# Side-chain preferences of an antibody Fv modelled against an Inhella cupin

The target was a quercetin dioxygenase-like cupin family protein from Inhella, and the sequence used may represent a single domain. The binder was an antibody Fv, numbered sequentially along each chain.

Target sequence: MITNANQSSWALQTRQVVNHRVHQAQTLAVQSGRLWLTGAGRLDAPAQDFVLERGQTLRLEPGQSVLIEALQPSDFLLAESL

Starting Fv: VH: EVQLQQSGPELVKPGASVKMSCKASGYTFTEQFMHWVKQKPGQGLEWIGYIFPLVDDTKYNEKFKGKATLTSDKSSSTAYMELSSLTSEDSAVYYCARFNDIDYWGQGTLVTVSA VL: DIVMTQSPATLSVTPGDRVSLSCRASQSVLDYVHWYRQKSHESPRLLIKYASQRVSGIPSRFSGSGSGSDFTLSINSVEPEDVGVYYCQNDRGPPLTFGSGTKLEIK

The predicted pose of the binder on its target:
């Protein structure tokens, strides 16, 4: 099952991809599975890839766009950072 | 430096409840999973569950559903575990832990349930 | 639940010995296995993550191998400070599960 970006919970099947635009500081937290994140480059930095596994988190900053691909069936949270 | 400071030992009677704490410092408490682990004296380790404090998302080992309740207080960077309906099988050391690239464990809270 | 079976239960060795500790999962966990050492009266400490990745600050005498369901922690030359109980942990399932431990002693 797939949950859209304005929800706190997401589920992706293997090789499903979501393009996520960050509007306010968020934390991505992997509940299960394995994700491949690809960010768009910025003027001061090239695009970066991240592989996140269960229990790992990544802070996302406003203005970022990231591609999120599930390498395995994955559940994750996107939540506003404090 | 990251530290997890747990509350002190508890001596309690069967049938009672106990609530213990784990205060985190040195990192952003709300953005990391916090795990709880049980260790009976002279025995191995048992995973109880986790909480993700930013949104209070919890997951429990089925064995501990109805026994353990995990909560957190973001303002004090403190995670809590409450154990209910205590029996002698609940006598153990209980750890809070952060399981990432480098693990951090609290010092443990000893719970002794005595008749 | 994925059962992690460790052997031997106790291993008595002389300093300088090469030792291997076994951990078998009841079903495949890929490389989602971690190894901890717990010294007496201390919290556990992570040594090896994801079957073979040594954690920063862990001496190079520790190594891990295996995948799927059979995993090994090796200590190339045991030192007296290595006394303790070693646990493997499944990190694929729910729930997370630990083996029963291997106690390492010096003769």
């Amino acid at each position: 099952m797939i949950t859209n970006a304005n929800q706190s919970s997401w589920a992706l099947q293997t090789r499903q991809v979501v393009n996520h635009r960050v509007h306010q500081a968020q934390t991505l937290a992997v509940q299960s599975g394995r994700l491949w994140l690809t960010g768009a480059g910025r003027l001061d930095a090239p695009a970066q890839d991240f592989v996140l596994e269960r229990g790992q988190t990544l802070r996302l900053e406003p203005g970022q766009s990231v591609l999120i691909e599930a390498l395995q069936p994955s559940d994750f949270l996107l939540a506003e950072s404090l | 430096e990251v530290q997890l400071q747990q509350s002190g030992p508890e001596l309690v009677k069967p049938g009672a409840s106990v609530k213990m704490s784990c205060k985190a410092s040195g990192y952003t408490f709300t953005e990391q999973f916090m795990h709880w682990v049980k260790q009976k004296p002279g025995q191995g380790l048992e995973w109880i569950g986790y909480i993700f404090p930013l949104v209070d998302d919890t997951k429990y080992n089925e064995k501990f559903k109805g026994k353990a309740t995990l909560t957190s207080d973001k303002s004090s960077s403190t995670a809590y575990m409450e154990l209910s309906s205590l029996t002698s099988e609940d006598s153990a050391v209980y750890y809070c832990a952060r399981f990432n690239d480098i693990d951090y464990w609290g010092q443990g809270t000893l719970v002794t349930v005595s008749a | 639940d994925i059962v992690m079976t460790q052997s031997p239960a106790t291993l008595s060795v002389t300093p300088g010995d090469r030792v291997s500790l076994s951990c078998r999962a009841s079903q495949s966990v890929l490389d989602y296995v971690h190894w901890y050492r717990q010294k007496s009266h201390e919290s556990p400490r992570l040594l090896i993550k994801y079957a073979s990745q040594r954690v920063s600050g862990i001496p190079s005498r520790f190594s891990g191998s295996g995948s799927g369901s059979d995993f090994t922690l090796s200590i190339n030359s045991v030192e007296p400070e290595d006394v303790g109980v070693y646990y493997c942990q499944n990190d694929r399932g729910p729930p997370l599960t630990f083996g029963s431990g291997t106690k390492l002693e010096i003769k």

The site on the target consisted mainly of strands, including T27, A29–S32, E53, G55–T57, R59, L77, A79 and E80, together with loop residues such as R54 and S81. Every structure, and every gain, loss or absence of change, was estimated by computation rather than measured. Each trial was compared with the baseline, meaning the best design up to that point.

## 1. Heavy-chain D57Y + light-chain L30G

The predicted effect of D57Y + L30G was negative. In CDR-H2, tyrosine kept the aspartate's contact with target L77 and also reached Q7 and S9, while glycine in CDR-L1 gave up the leucine's marginal contact with target Q72. Further contacts appeared at target G55 and P73, so the list of contacts did not readily explain the decline.

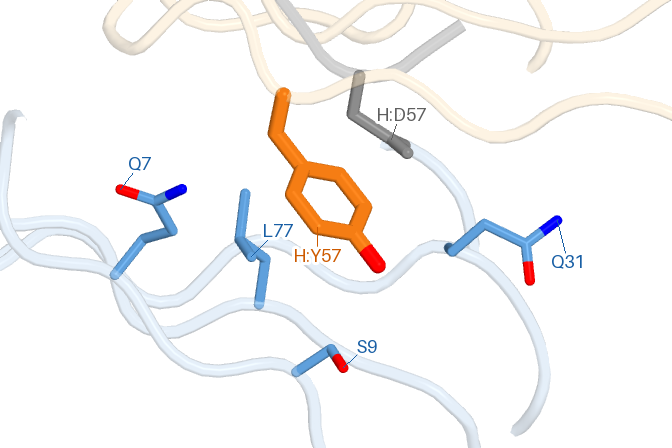
Heavy-chain D57Y with target Q7, S9, Q31 and L77; in the close-ups, old side chains are gray, new ones orange and target residues blue. Dashes in these pictures mark polar contacts in a single prediction; some don't hold up in repeat predictions, and the text doesn't count them.

## 2. Heavy-chain V55A

V55A had an essentially neutral predicted effect. Valine in CDR-H2 had rested against target A79, whereas alanine lay against Q7. One small contact apparently compensated for the other, and the starting design remained the baseline.

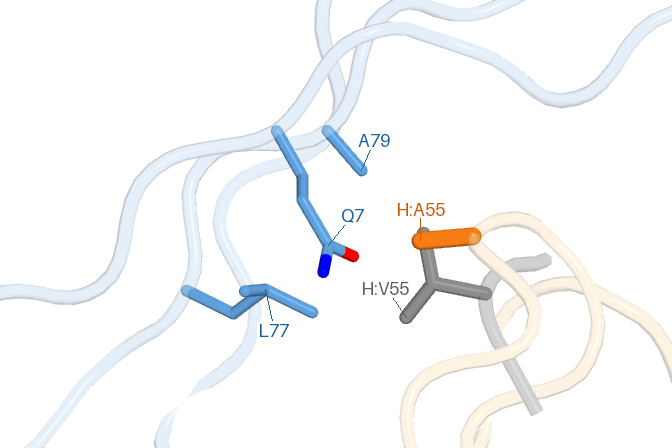
Heavy-chain V55A with target Q7, L77 and A79.

## 3. Heavy-chain L54V

For L54V, the predicted effect was negative. Leucine in CDR-H2 had covered target A79, E80 and S81, but valine only grazed A79 and E80, and heavy-chain D57 lost contact with target L77. Valine is shorter and branches closer to the backbone, so it probably lacked the reach this patch required.

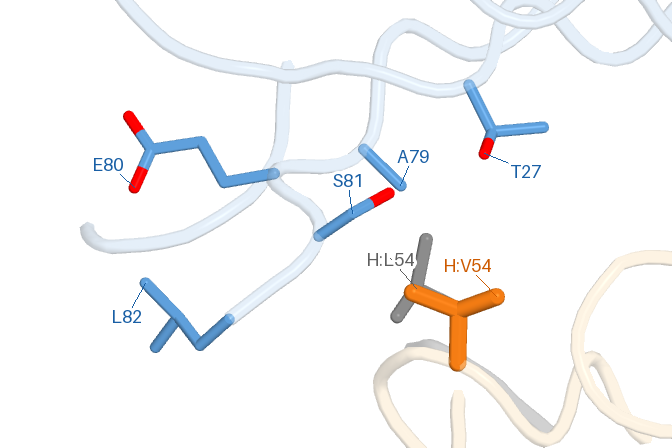
Heavy-chain L54V with target T27, A79, E80, S81 and L82.

## 4. Heavy-chain F33T + light-chain D91Q

F33T + D91Q had a strongly negative predicted effect, and the complex could not be modelled with confidence. The CDR-H1 phenylalanine had lain across target A29, V30 and Q31, and the CDR-L3 aspartate had formed a salt bridge with target R54. The pair removed both a broad nonpolar face and a complementary charge, and their contributions could not be separated.

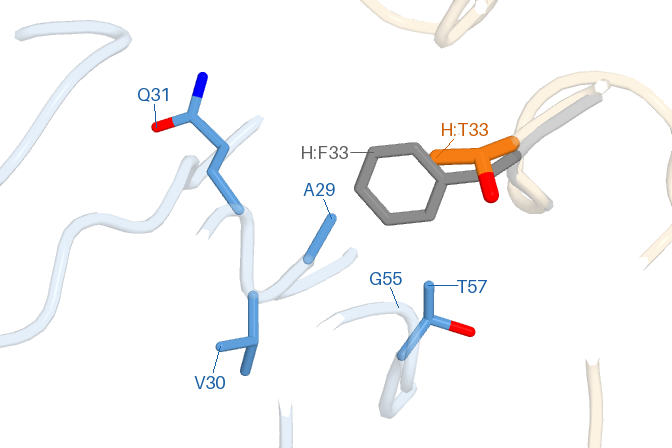
Heavy-chain F33T, superposed on the earlier design's pose, with target A29, V30, Q31, G55 and T57.

## 5. Heavy-chain N100D + light-chain Y50L

Combining N100D + Y50L gave a negative predicted effect. In CDR-H3, asparagine had skimmed target G55, and aspartate made similarly slight contact with R54, G55 and Q56. In CDR-L2, the tyrosine's packing against target E53 gave way to the leucine's glancing contacts with R34 and E53. Looser packing may have contributed, and the added charge found no salt bridge to offset it.

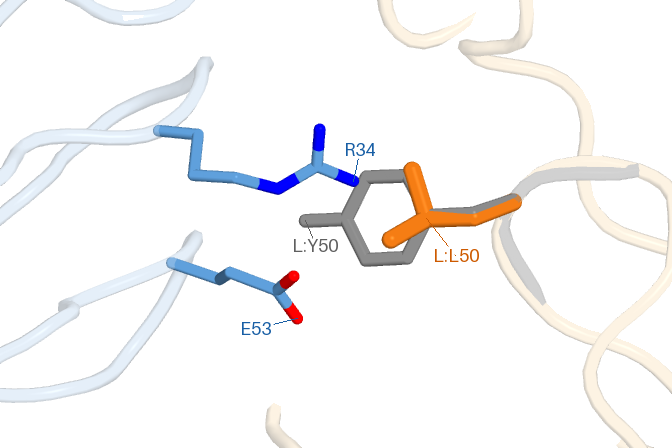
Light-chain Y50L, with the old binder superposed on the new pose, beside target R34 and E53.

## 6. Heavy-chain Y50M + D101I

The predicted effect of Y50M + D101I was strongly negative. Methionine in CDR-H2 settled against target Q31, which tyrosine had only brushed, and position 101 in CDR-H3 exchanged a marginal contact with target Q56 for one with R54. Light-chain Y32 and L96 also gained contacts with target E53 and R54, respectively. These gains left the large decline unexplained.

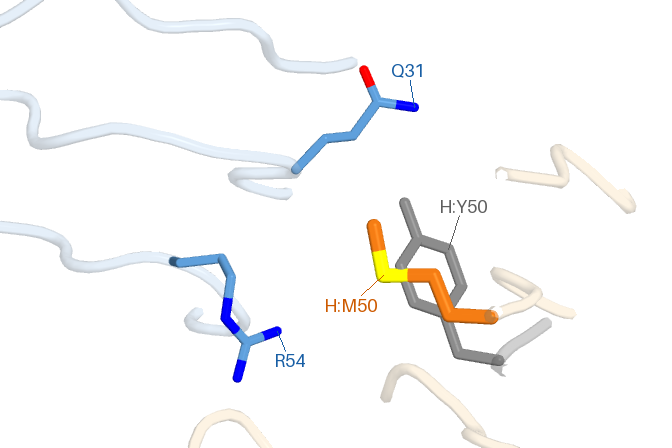
Heavy-chain Y50M with target Q31 and R54.

## 7. Light-chain D91S

D91S alone produced a large negative predicted effect, leaving no reliable model of the complex. Serine is short and uncharged and could not reproduce the aspartate's salt bridge with target R54. This suggested that the charge pair anchored the starting design, and that its loss might have sufficed to cause the result of trial 4.

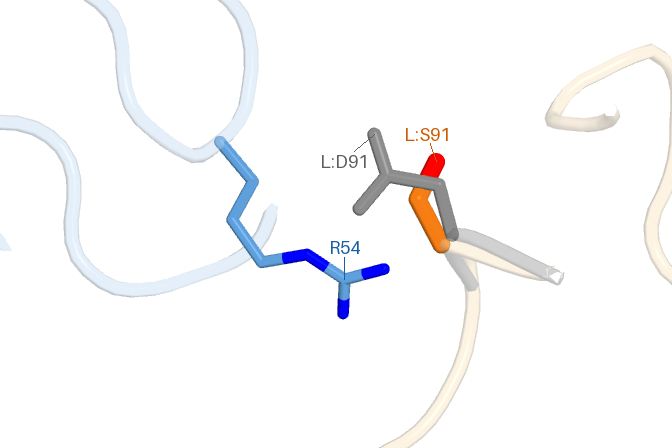
Light-chain D91S, superposed on the earlier design's pose, with target R54.

## 8. Heavy-chain V55A + F99D

For V55A + F99D, the predicted effect was positive. Phenylalanine in CDR-H3 had made no persistent contact, whereas aspartate formed a salt bridge with target R54 and lay against G55. Alanine replaced the valine's contact at target A79 with a backbone hydrogen bond to Q7. Light-chain L96 also met target R54, although heavy-chain F52 left target L77.

Since V55A alone had been neutral, the gain probably came from the added carboxylate beside the arginine. Both substitutions entered the baseline.

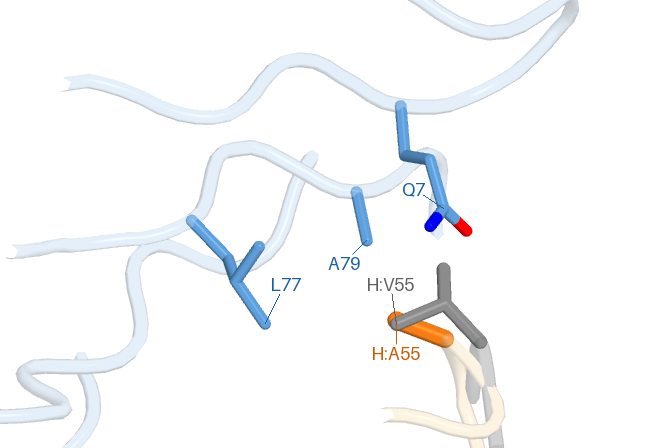
Heavy-chain V55A with target Q7, L77 and A79.

## 9. Light-chain Y50G + D91L

Y50G + D91L had a negative predicted effect. Glycine abolished the tyrosine's packing against target E53, and leucine replaced the salt bridge to target R54 with a backbone hydrogen bond. Either loss could have mattered. Unlike the earlier variants at light-chain position 91, this one retained a pose, perhaps because heavy-chain D99 now offered the arginine another partner.

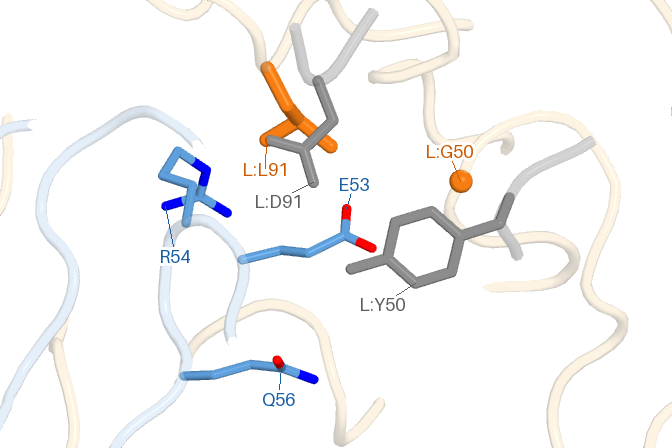
Light-chain Y50G + D91L with target E53, R54 and Q56.

## 10. Heavy-chain D101N + I102L

The predicted effect of D101N + I102L was positive, and both were carried forward. Neither CDR-H3 position held a steady contact with the target before or after. Elsewhere, heavy-chain T30 reached target L82, and light-chain Y32 formed a hydrogen bond with target Q72. An indirect adjustment of the loop was plausible, but the contacts identified neither the mechanism nor the substitution responsible.

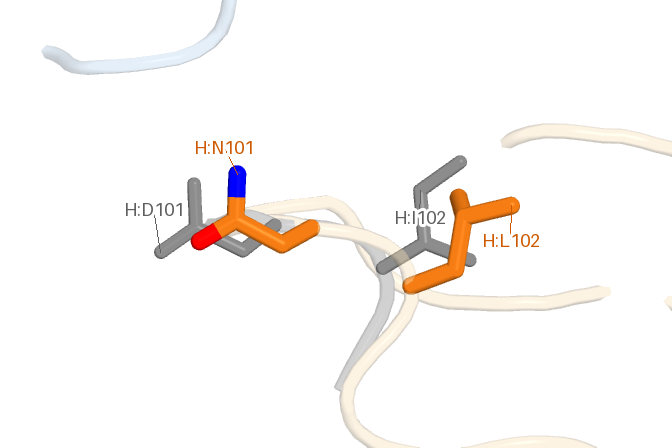
Heavy-chain D101N + I102L, with no target residue near enough to be drawn.

## 11. Light-chain Y32K

With Y32K, the predicted effect was neutral, and the tyrosine was retained. This CDR-L1 residue had rested against target E53 and formed hydrogen bonds with E53 and Q72. Lysine kept the bond to Q72 but exchanged E53 for the backbone of G33. Light-chain D31 gained a salt bridge with target R34, and heavy-chain N100 met target Q56, so the new interactions seemed to balance those lost.

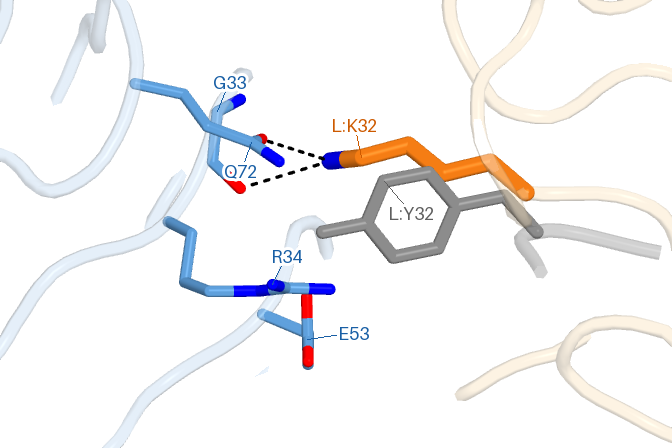
Light-chain Y32K with target G33, R34, E53 and Q72.

## 12. Light-chain P94Y

P94Y yielded a positive predicted effect and joined the baseline. Proline in CDR-L3 had made no lasting contact, whereas tyrosine formed a hydrogen bond with the backbone of target Q31 and lay against R54. Tyrosine probably suited this position because its ring can support an arginine side chain while its hydroxyl reaches a polar group beyond.

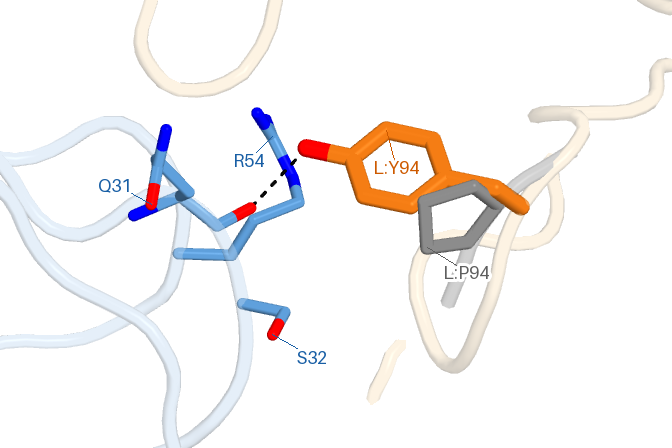
Light-chain P94Y with target Q31, S32 and R54.

## 13. Heavy-chain D99S + N100Q

For D99S + N100Q, the predicted effect was strongly negative. Serine lost the aspartate's salt bridge with target R54 and its contact with G55, while glutamine extended the asparagine's contact from Q56 to G55. Heavy-chain F33 withdrew from target V30 and Q31, and light-chain D91 packed less against target R54. A new hydrogen bond from light-chain Y94 to R54 apparently did not compensate. The result was consistent with a need for charge at position 99, although N100Q was not tested alone.

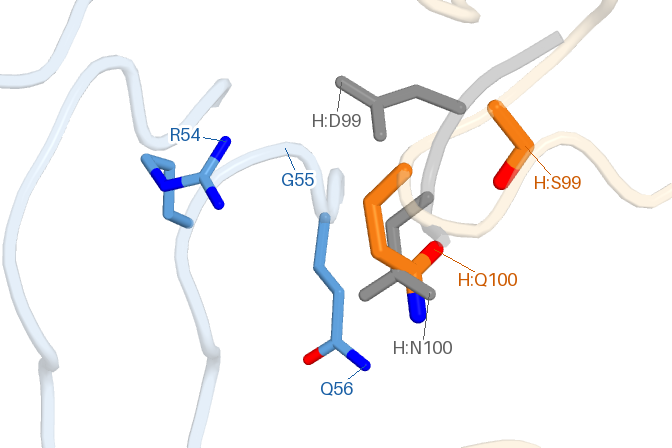
Heavy-chain D99S + N100Q with target R54, G55 and Q56.

## 14. Heavy-chain H35Y

H35Y had a negative predicted effect. Histidine in CDR-H1 had lain at the fringe of target R54, whereas tyrosine formed a hydrogen bond with it, as did heavy-chain N100 through a backbone contact. However, heavy-chain D99 lost its salt bridge and its contact with target G55, and heavy-chain A55 lost its bond to target Q7. The larger ring seemed to have displaced a charge pair in favor of less valuable neutral interactions.

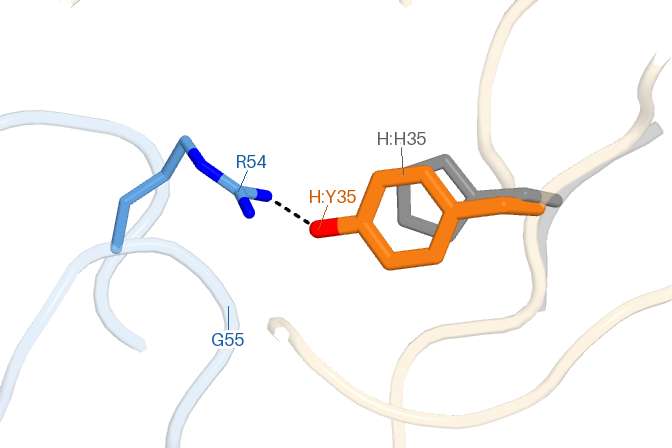
Heavy-chain H35Y with target R54 and G55.

## 15. Heavy-chain A55G + D57V

The predicted effect of A55G + D57V was negative. Glycine lost the alanine's backbone hydrogen bond to target Q7 and only brushed N4 and Q7. Valine still met target L77 but could not maintain the aspartate's hydrogen bond to Q31. Heavy-chain F33 and F52 also left target T57, with F52 returning to L77, and heavy-chain L54 left target E80. Lost polar contacts and greater flexibility may both have loosened CDR-H2.

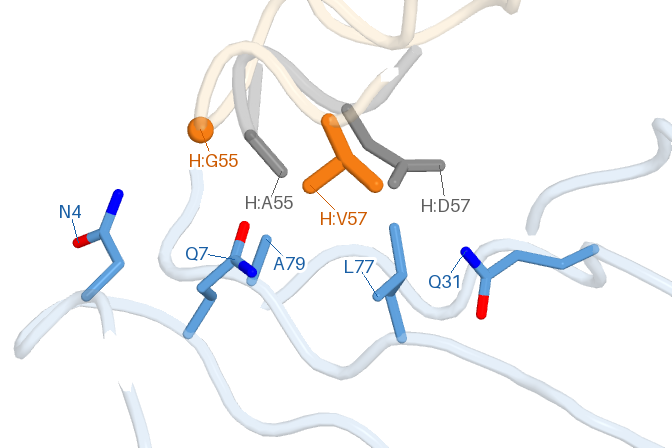
Heavy-chain A55G + D57V with target N4, Q7, Q31, L77 and A79.

## 16. Heavy-chain D99L + light-chain Y32V

A large negative predicted effect followed D99L + Y32V. Leucine lost the salt bridge with target R54 and only grazed G55, while valine lost the tyrosine's hydrogen bond and packing at target E53. Light-chain D91 and R92 gained backbone hydrogen bonds with target R54, but heavy-chain contacts at target Q7 and Q31 were lost. Both substitutions placed nonpolar groups near charged residues, which probably explained the decline without singling out either.

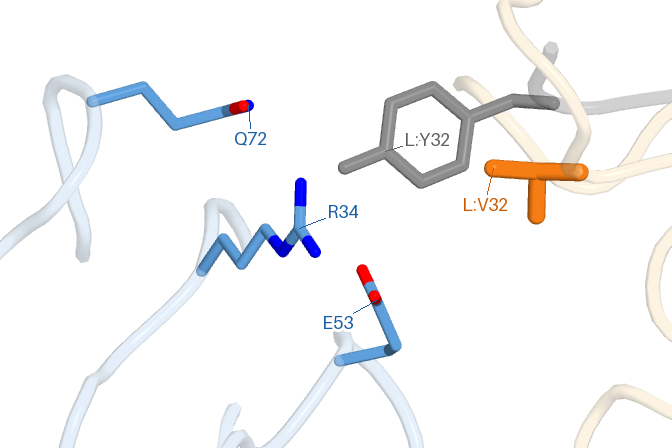
Light-chain Y32V with target R34, E53 and Q72.

## 17. Heavy-chain F52R + light-chain Y32N

F52R + Y32N had a strongly negative predicted effect, and no dependable arrangement of the complex emerged. The CDR-H2 phenylalanine had covered target A29 and T57, and the tyrosine had engaged target E53. Arginine may have been poorly accommodated on the largely nonpolar patch, and asparagine may have been too short, but neither explanation was tested separately.

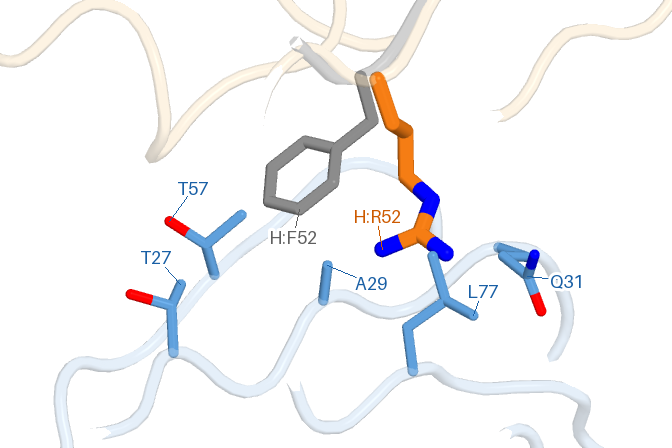
Heavy-chain F52R, superposed on the earlier design's pose, with target T27, A29, Q31, T57 and L77.

## 18. Light-chain Y50F

For Y50F, the predicted effect was negative. Phenylalanine rested against target E53 just as tyrosine had, so the contacts did not explain the difference. The hydroxyl may have suited the polar surroundings, although no specific hydrogen bond was identified.

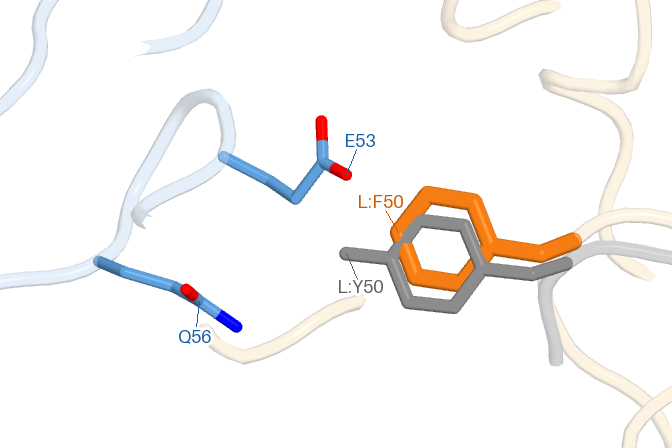
Light-chain Y50F with target E53 and Q56.

## The final design and what the target favors

The best design was that of trial 12, carrying heavy-chain V55A + F99D + D101N + I102L and light-chain P94Y. It was predicted to be far better than the starting design, and its interface was modelled with confidence.

Final Fv: VH: EVQLQQSGPELVKPGASVKMSCKASGYTFTEQFMHWVKQKPGQGLEWIGYIFPLADDTKYNEKFKGKATLTSDKSSSTAYMELSSLTSEDSAVYYCARDNNLDYWGQGTLVTVSA VL: DIVMTQSPATLSVTPGDRVSLSCRASQSVLDYVHWYRQKSHESPRLLIKYASQRVSGIPSRFSGSGSGSDFTLSINSVEPEDVGVYYCQNDRGYPLTFGSGTKLEIK

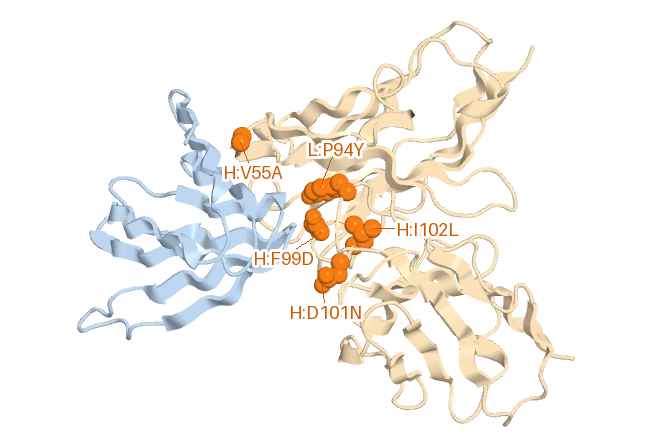
The whole final complex, with the target pale blue, the binder pale orange and side chains that differ from the start shown as orange spheres.

The predictions favored surrounding target R54 with carboxylates at light-chain 91 and heavy-chain 99, supported by light-chain Y94 and L96. Beside target E53, they favored tyrosine at light-chain 50 and a long side chain capable of hydrogen bonding, tyrosine or lysine, at light-chain 32.

Across the target's strands, the favored design placed aromatic heavy-chain F33 and F52 over A29 and T57, and leucine at heavy-chain 54 against A79, E80 and L82. Heavy-chain E31 paired with target R59 but was never varied. Heavy-chain D57 bonded to target Q31, and position 55 accepted alanine or valine. Several of these preferences rested on paired substitutions and remained tentative.

The predictions disfavored removing either acidic partner of target R54, crowding that arginine with tyrosine at heavy-chain 35, shortening heavy-chain L54 or removing the hydroxyl of light-chain Y50. Additional contacts tended to help only when the existing charge pairs were preserved.